# Reading a nanobody interface on ThiS

The surface this nanobody covers is a largely helical patch on the thiamine biosynthesis protein ThiS from a Gemmatimonadota bacterium, with hydrophobic side chains bordered by polar and charged ones. Every structure and binding effect described here is computed, not measured.

Target sequence: MTPNLIPIFVNGRPLRVTSGRSLAQSLGDHDPDLLALLLGGSIATDARGLPVDADAPVTAGAIYRVQRTARTEESTDA

Starting nanobody: QVQLQESGGGLVQAGGSLRVSCAASGRTLSGYFVAWFRQAPGKEREFLAAMSYNGKTRYGDSVRGRFTISRDYAKNSVDLQLDGLRPEDTAVYYCAAVDLGPDSSSPGFTVYWGQGTQVTVSS

Predicted complex (target, then binder):
């Protein structure tokens, strides 16, 4: 039979991902560009806005945000 | 665990081509997610292309159709073919990798970076 799929949401888009995989693995399977942002230093957060461990297994129905970073214009050192 | 070294950069005329390579030592890249980035002076690091451990690829919008990511199993490398080069492609090109294979036993999300290779495109 096929792998057991569970729903998650990333940046407002629903994904069906393999149960038991981490957020990083799920993004590698489904949204490699978002995973690349994590490699480049962007953060992932949960529905509460708290940082998540990208290596932790995803939870069915979980809501994730991956930050698309372009924060040069409002440097605090300006 | 894994060490990455970029190579293949250099000076090229606009419209020309280069192939940059991200070679690994210490471990095979077969379970690794590999991505290419670039950074020009005074600019933010930009995502270019990614190859997941299962062979799926993605490209950044600015390079779609011009750059091609591929894996070279014999050299244990992930290469980026740069075609149609323009002066604005001038940057240091970096690769990064993380072990995400289905049988990965790596402890946590550890990203390995290369030191970069300079690409300079003259007009």
């Amino acid at each position: 039979m096929t792998p057991n799929l569970i729903p998650i949401f990333v940046n407002g888009r629903p994904l069906r991902v393999t149960s038991g995989r981490s957020l990083a693995q799920s993004l590698g399977d489904h949204d490699p560009d978002l995973l690349a942002l994590l490699l480049g230093g962007s953060i992932a957060t949960d529905a509460r806005g708290l940082p998540v461990d990208a290596d932790a297994p995803v939870t069915a129905g979980a809501i994730y945000r991956v930050q698309r970073t372009a924060r040069t214009e409002e440097s605090t050192d300006a | 665990q894994v060490q990455l070294q970029e190579s293949g950069g250099g000076l090229v005329q606009a419209g020309g081509s280069l192939r940059v390579s991200c070679a690994a030592s210490g471990r095979t890249l077969s379970g690794y997610f590999v991505a290419w980035f670039r950074q020009a002076p005074g600019k933010e690091r930009e995502f270019l292309a990614a190859m997941s451990y299962n062979g799926k690829t993605r490209y950044g919008d600015s390079v779609r159709g011009r750059f091609t990511i591929s894996r070279d199993y014999a050299k244990n490398s992930v290469d980026l073919q740069l075609d149609g080069l323009r002066p604005e492609d001038t940057a240091v090109y970096y690769c990064a990798a993380v072990d995400l294979g289905p049988d990965s036993s790596s402890p946590g999300f550890t990203v390995y970076w290369g030191q970069g290779t300079q690409v300079t495109v003259s007009s």

Numbering runs sequentially along each chain, not by an antibody scheme. At the start, the binder's Phe33 in CDR1 and Val98, Leu100, Phe109 and Val111 in CDR3 gather around the target's Leu35 and Leu39, while CDR2 lies by the target's Gly28, Asp29 and Pro32. Each trial makes several substitutions in the current lead, meaning the best design so far. All substitutions are in the binder.

## CDR3 and the edge of the patch

Trial 1. What do L100N, F109L, T110S and V111T, all in CDR3, do to the starting design?

Prediction: Binding is predicted to improve, and this becomes the current lead. Leu100, Phe109 and Val111 give up their hydrophobic contacts as the binder shifts, with Leu109 only grazing the target's Asp55. Asn100 now hydrogen-bonds to the target's Arg21, Ser110 to its Ser22 and Asp55, and Thr111 to Asp55. The binder's Arg58 also gains a salt bridge to the target's Asp33. Polar side chains seem to suit this charged edge.

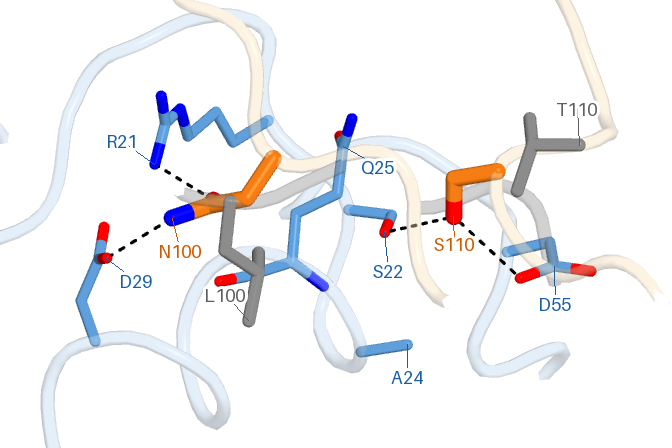
L100N and T110S near the target's Arg21, Ser22 and Asp55, with the old binder laid onto the new pose; old side chains are gray, new ones orange and target residues blue. These views use one predicted model apiece and draw its polar contacts as dashes; the discussion ignores those that don't recur across predictions.

Trial 2. How does the lead respond to V34L in CDR1 with N100L, P107S and T111V in CDR3?

Prediction: The predicted effect is strongly negative, and no reliable binding arrangement emerges. Leucine and valine cannot make the side-chain hydrogen bonds that Asn100 and Thr111 offer the target's Arg21 and Asp55, a plausible cause. Positions 34 and 107 had no lasting contact.

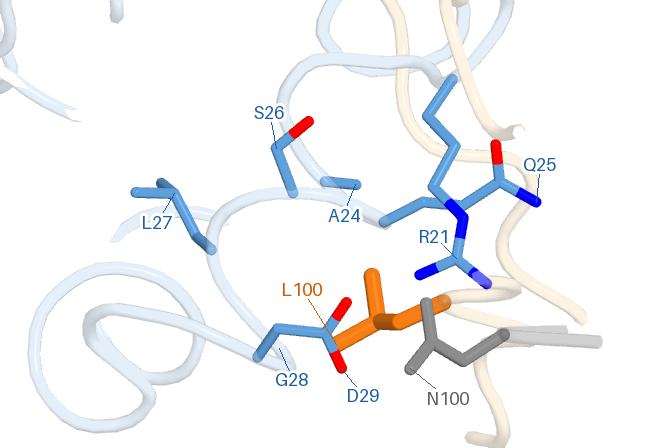
N100L near the target's Arg21 and Gln25, laid onto the earlier pose.

Trial 3. What follows from Y53M in CDR2 with V98T, N100T and G108Y in CDR3?

Prediction: The calculation strongly disfavors the set and cannot place the binder with confidence. In the lead, Val98 rests against the target's Ala24, Gln25, Leu35 and Leu39, a mostly nonpolar spot that may suit a hydroxyl poorly. Tyr53's contact with the target's Gly28 and Asp29 is also at stake.

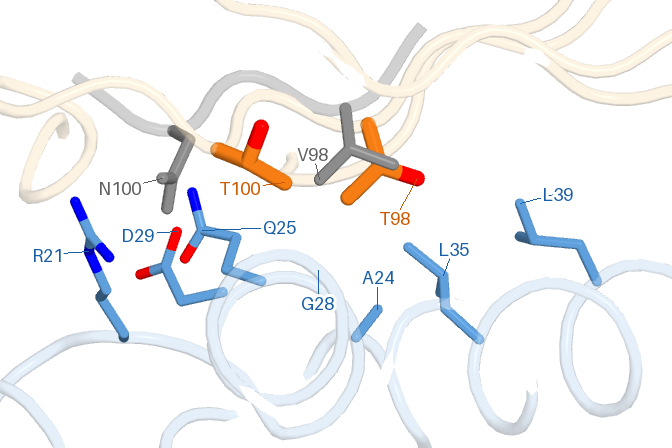
V98T and N100T with the target's Arg21, Gln25, Leu35 and Leu39.

Trial 4. Where do A96I, V98I, D99T and L109R leave CDR3?

Prediction: The variant comes out behind in the prediction. Ile96 makes fuller contact with the target's Leu39, Ile98 keeps valine's partners, Thr99 adds a hydrogen bond to the target's Gln25, and Arg109 only brushes its Asp55. These contacts do not explain the setback.

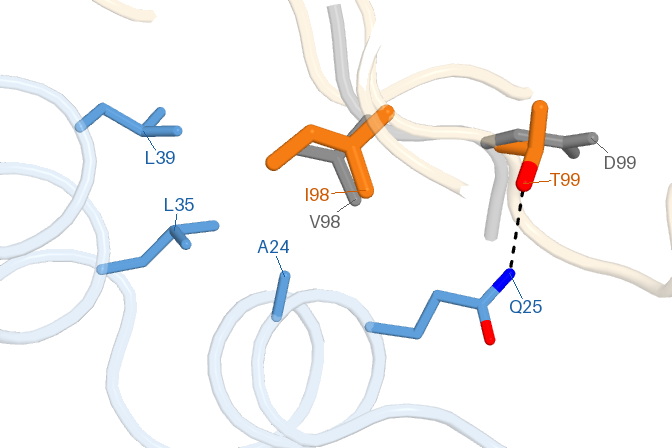
V98I and D99T beside the target's Ala24, Gln25, Leu35 and Leu39.

## Around the target's Pro32, Leu35 and Leu39

Trial 5. What happens with F33M, Y53Q, V98I and T111I, spread over the three CDRs?

Prediction: Predicted binding is greatly reduced, and the binder's position becomes uncertain. Flexible methionine replaces the ring that covers the target's Pro32, Leu35 and Leu39, while isoleucine removes the hydroxyl facing its Asp55. Either could matter.

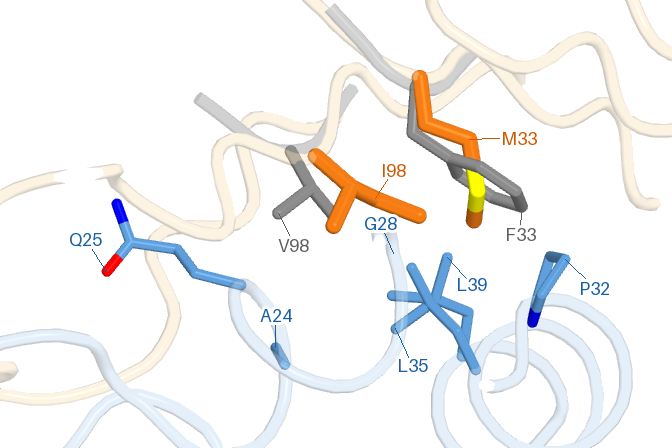
F33M and V98I near the target's Pro32, Leu35 and Leu39, laid onto the earlier pose.

Trial 6. How do Y53F, V98A, G108P and L109F fare?

Prediction: They are predicted to be very harmful, leaving no trustworthy model of the complex. Alanine offers the target's leucines less surface than Val98 does, and proline at 108 may constrain CDR3 where it passes the target's Asp55.

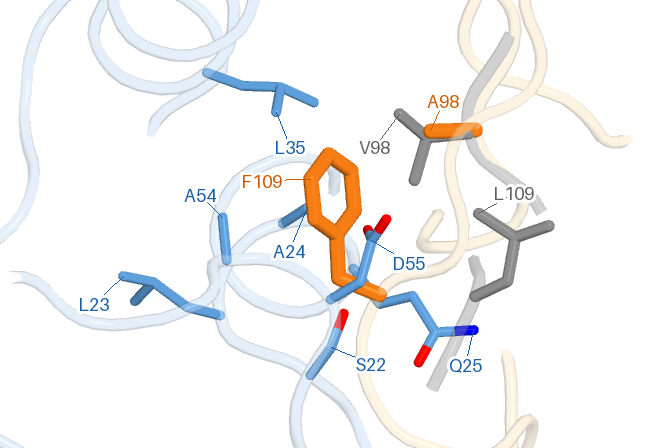
L109F and V98A with the target's Ala24, Leu35, Ala54 and Asp55, laid onto the earlier pose.

Trial 7. What is the effect of F33Y, R58N, A96K and V98T?

Prediction: The variant falls far behind in the prediction, without a settled placement. Neutral Asn58 cannot keep the salt bridge to the target's Asp33, and Lys96 brings a charge near its Leu39. No single substitution can be blamed.

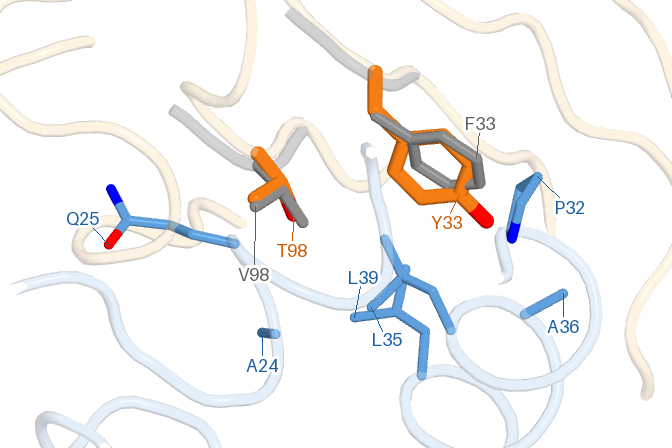
F33Y and V98T near the target's Pro32, Leu35 and Leu39, laid onto the earlier pose.

Trial 8. What about F33L in CDR1 with G108S and L109W in CDR3?

Prediction: The calculation heavily disfavors them and finds no convincing complex. Positions 108 and 109 only skim the target's Asp55 in the lead, so losing the broad ring at 33 is a reasonable suspect, though tryptophan's bulk may contribute.

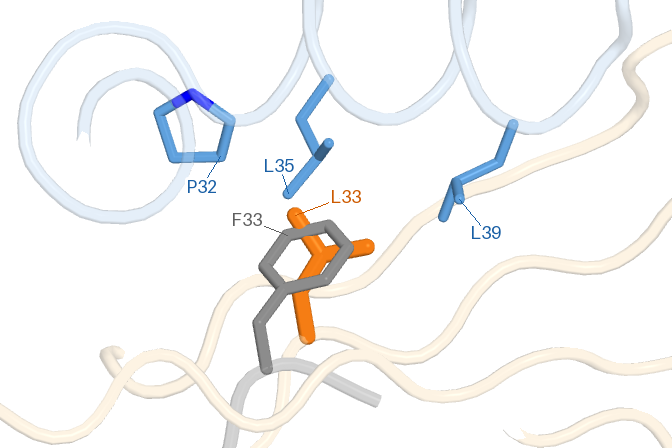
F33L beside the target's Pro32, Leu35 and Leu39.

Trial 9. How does the lead respond to F33Y, S52Q and P102R, one in each CDR?

Prediction: The predicted effect is strongly positive, and all three enter the current lead. Tyr33 keeps a ring against the target's Leu35 and Leu39, while the longer Gln52 lies against its Pro32, which serine hardly reached. Arg102 sits near the target's Arg21, a pairing of like charges that offers no obvious benefit. F33Y also appeared in trial 7, so its companions evidently matter.

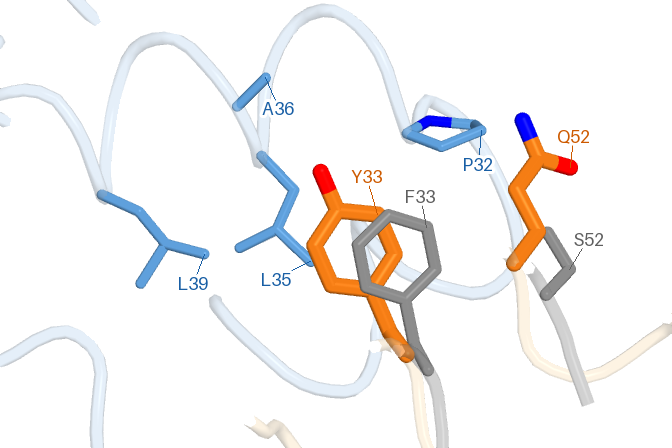
F33Y and S52Q with the target's Pro32, Leu35, Ala36 and Leu39.

## CDR2, CDR3 and their polar partners

Trial 10. What do D99Y, N100G, R102Y and T111Y do in CDR3?

Prediction: Predicted binding drops sharply. Positions 99, 100 and 111 lose their hydrogen bonds to the target's Gln25, Arg21 and Asp55, respectively. Tyr111 spreads over the target's Ala24, Leu39, Ala54 and Asp55, but the added surface apparently does not compensate.

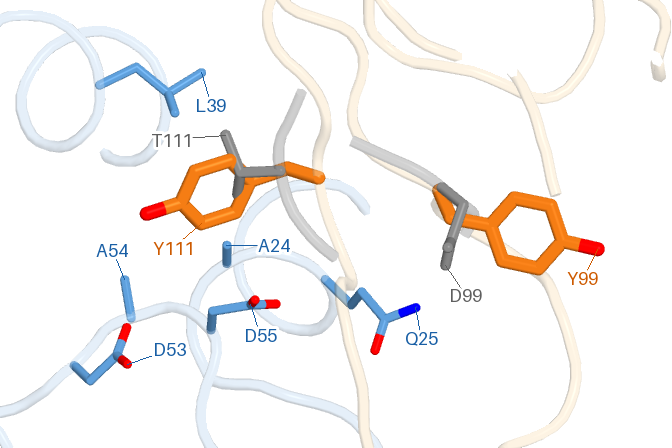
T111Y and D99Y with the target's Gln25, Leu39, Ala54 and Asp55.

Trial 11. What follows from Q52S in CDR2 with R102G, S105N and L109W in CDR3?

Prediction: The set is predicted to be very harmful. Ser52 retreats to a marginal contact with the target's Pro32, and none of the new CDR3 residues holds onto the target. Although Tyr33 gains a hydrogen bond to that proline's backbone, the result suggests that Gln52, Arg102 or both contribute.

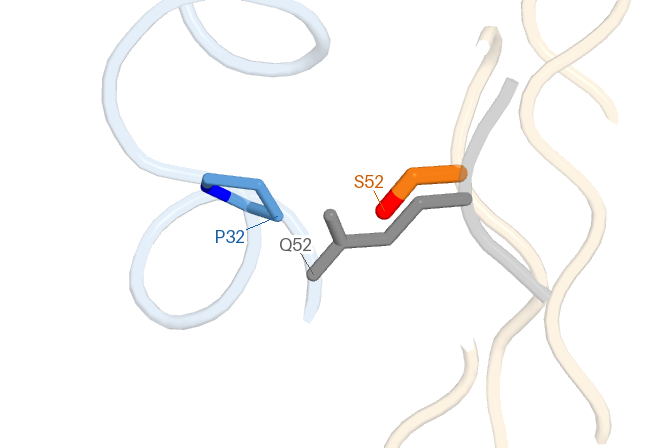
Q52S beside the target's Pro32.

Trial 12. How do Q52V and Y53R in CDR2 combine with D99Q and S110Y in CDR3?

Prediction: They come out far behind in the prediction, with no dependable placement. Ser110 hydrogen-bonds to the target's Ser22 and Asp55 in the lead, and a tyrosine is probably too large to do the same. The contacts with the target's Pro32, Asp29 and Gln25 are also at risk.

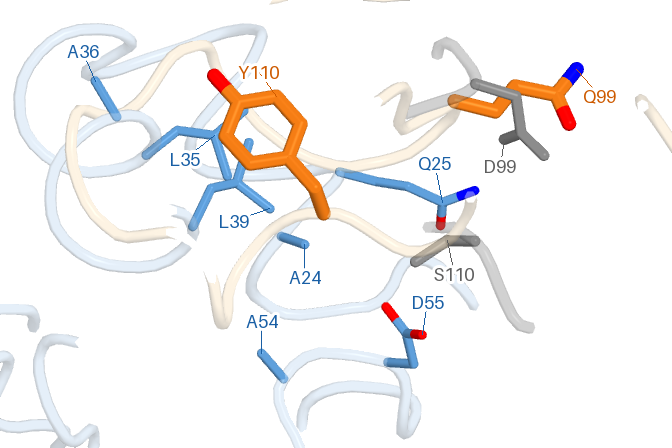
S110Y and D99Q near the target's Gln25 and Asp55, laid onto the earlier pose.

Trial 13. What is expected of Y33W, Y53N, R102W and S110M?

Prediction: The calculation strongly disfavors them and leaves the binding arrangement unresolved. Methionine lacks Ser110's hydroxyl, and tryptophan at 33 may be too large for the space over the target's Leu35 and Leu39.

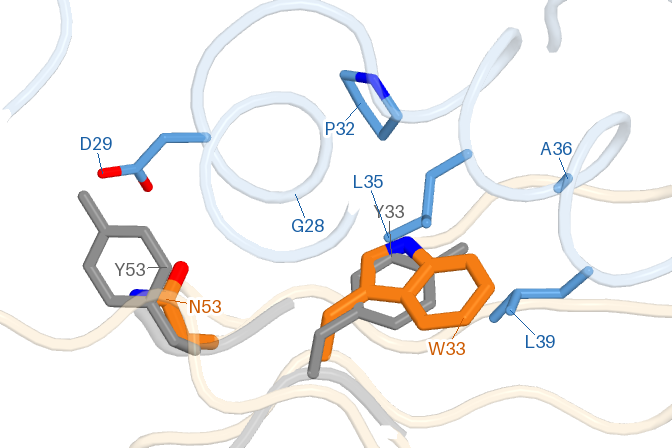
Y33W and Y53N with the target's Gly28, Asp29, Leu35 and Leu39.

Trial 14. What happens with Y33L in CDR1 and N100L and T111V in CDR3?

Prediction: The predicted effect is severely negative, and the binder finds no reliable position. Leu100 and Val111 belonged to the starting design, but the lead now sits differently, with these positions facing the target's charged Arg21 and Asp55. The ring at 33 is lost too.

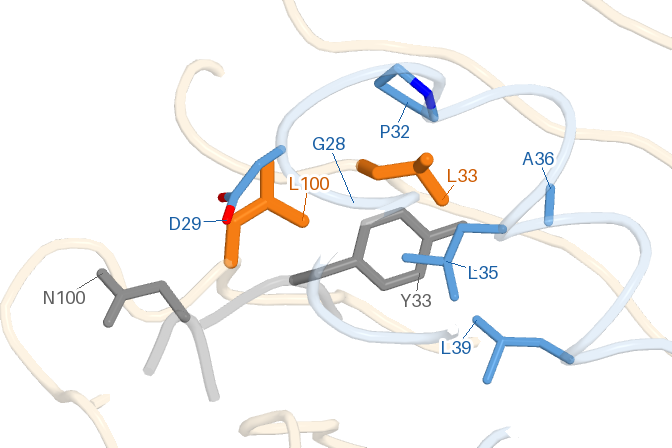
N100L and Y33L with the target's Gly28, Pro32, Leu35 and Leu39.

Trial 15. How do R58P in CDR2 and N100T and S110L in CDR3 fare?

Prediction: Predicted binding is much reduced. Pro58 loses the salt bridge to the target's Asp33, and Leu110 loses the hydrogen bonds to its Ser22 and Asp55. Thr100 rests against the target's Gly28, while the binder's Gly101 takes over the backbone bond to Arg21. The losses at 58 and 110 are the likelier causes.

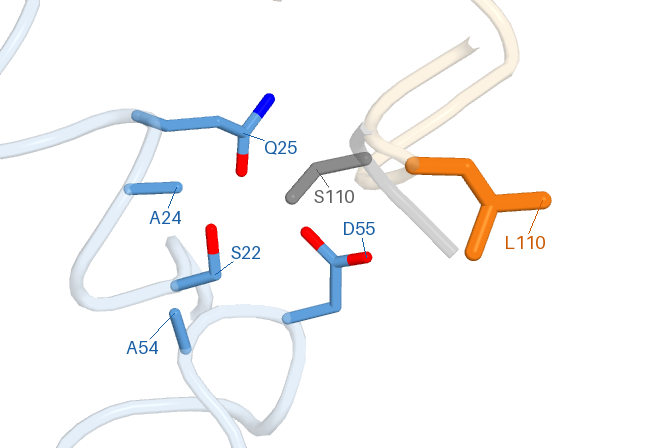
S110L near the target's Ser22, Gln25 and Asp55.

## CDR1, CDR2 and the rim of the site

Trial 16. What do Y32W, Y53T, R58K and G108S do across the three CDRs?

Prediction: They are predicted to be helpful, and all four join the current lead. Where Tyr53 leaned on the target's Gly28 and Asp29, Thr53 hydrogen-bonds to the glycine's backbone and to the aspartate, which may explain the gain. Lys58 preserves the salt bridge to the target's Asp33. Trp32 and Ser108 make no lasting contact, and Val98 loses touch with the target's Leu39.

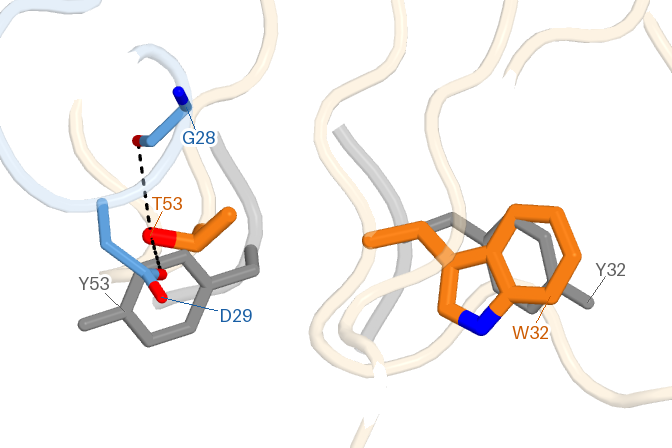
Y53T and Y32W with the target's Gly28 and Asp29.

Trial 17. Where do L29I, Y33L, T53Y and T111V leave the design?

Prediction: It lands far behind in the prediction, with no credible placement. The ring at 33 goes, along with the threonines that bond to the target's Asp29 and Asp55. Earlier leads carried Tyr53, so that reversal alone seems unlikely to explain so large a fall. The binder's Leu29 had no regular contact.

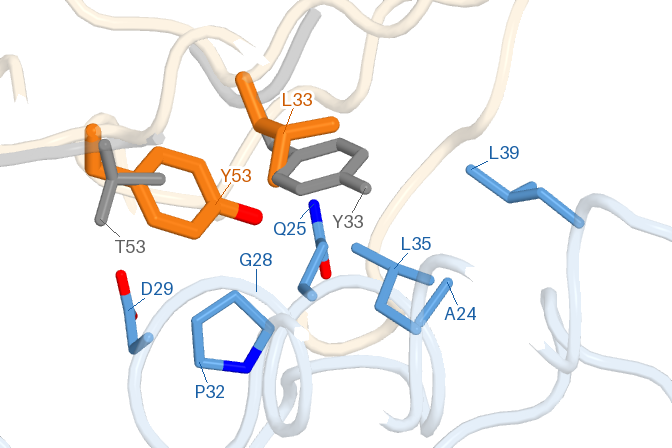
Y33L and T53Y near the target's Gly28, Asp29, Leu35 and Leu39, laid onto the earlier pose.

Trial 18. What is the effect of T28S in CDR1 with S104G and S105T in CDR3?

Prediction: Predicted binding is essentially unchanged, and the current lead stays. None of these positions engages the target steadily, before or after. Arg102 is no longer close to the target's Arg21, without evident benefit.

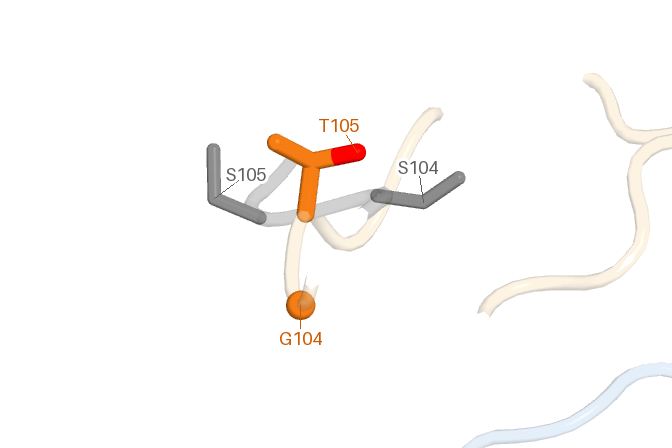
S105T and S104G, with no target residue close enough to be drawn.

Trial 19. How does the lead respond to Y33H in CDR1 with G101D, R102H and L109F in CDR3?

Prediction: The calculation strongly disfavors the set. His33 keeps the target's Pro32 and Leu35 but loses Leu39, and Thr53 loses its bond to the target's Asp29, though Asn100 gains one to Arg21. The new CDR3 residues make faint contact at most. A smaller, more polar ring may suit the leucines less well.

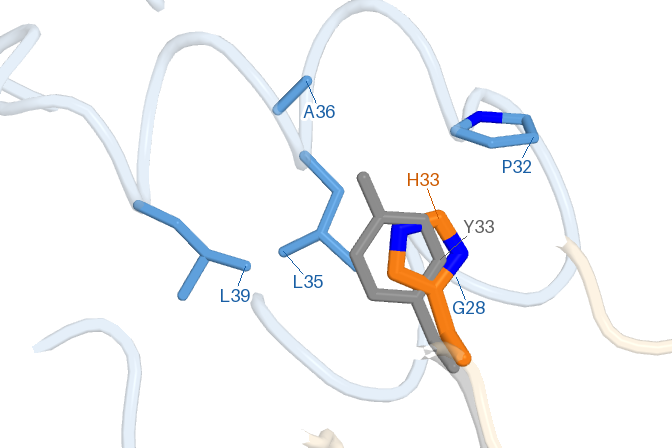
Y33H with the target's Pro32, Leu35 and Leu39.

## What this target wants

The best design is that of trial 16, which also carries the substitutions of trials 1 and 9. It comes out far ahead of the start in the prediction, with a confidently modelled interface.

Final nanobody: QVQLQESGGGLVQAGGSLRVSCAASGRTLSGWYVAWFRQAPGKEREFLAAMQTNGKTKYGDSVRGRFTISRDYAKNSVDLQLDGLRPEDTAVYYCAAVDNGRDSSSPSLSTYWGQGTQVTVSS

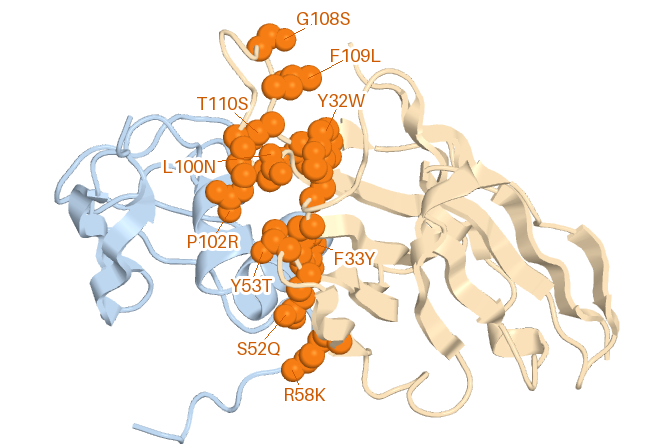
The final complex, with the target pale blue, the binder pale orange and side chains that differ from the start as orange spheres.

The predictions favor a hydrophobic centre held by polar contacts at its edges, although no substitution was tested alone. At the centre, they favor tyrosine or phenylalanine at binder position 33 over the target's Pro32, Leu35 and Leu39, with Val98 against its Ala24, Gln25 and Leu35. The framework's Phe37, Arg45, Phe47 and Trp113 cover the target's Ala36, Leu39 and Gly40.

In CDR2, they favor Gln52 against the target's Pro32, Thr53 bonding to its Gly28 and Asp29, and lysine or arginine at 58 for its Asp33. In CDR3, they favor the small hydroxyl side chains of Ser110 and Thr111 at the target's Ser22 and Asp55, with Asp99 and Asn100 making backbone bonds to its Gln25 and Arg21.

The calculation disfavors sets that put bulky or nonpolar residues at 110 or 111, remove the positive charge at 58, replace Val98, or put leucine, methionine, histidine or tryptophan at 33.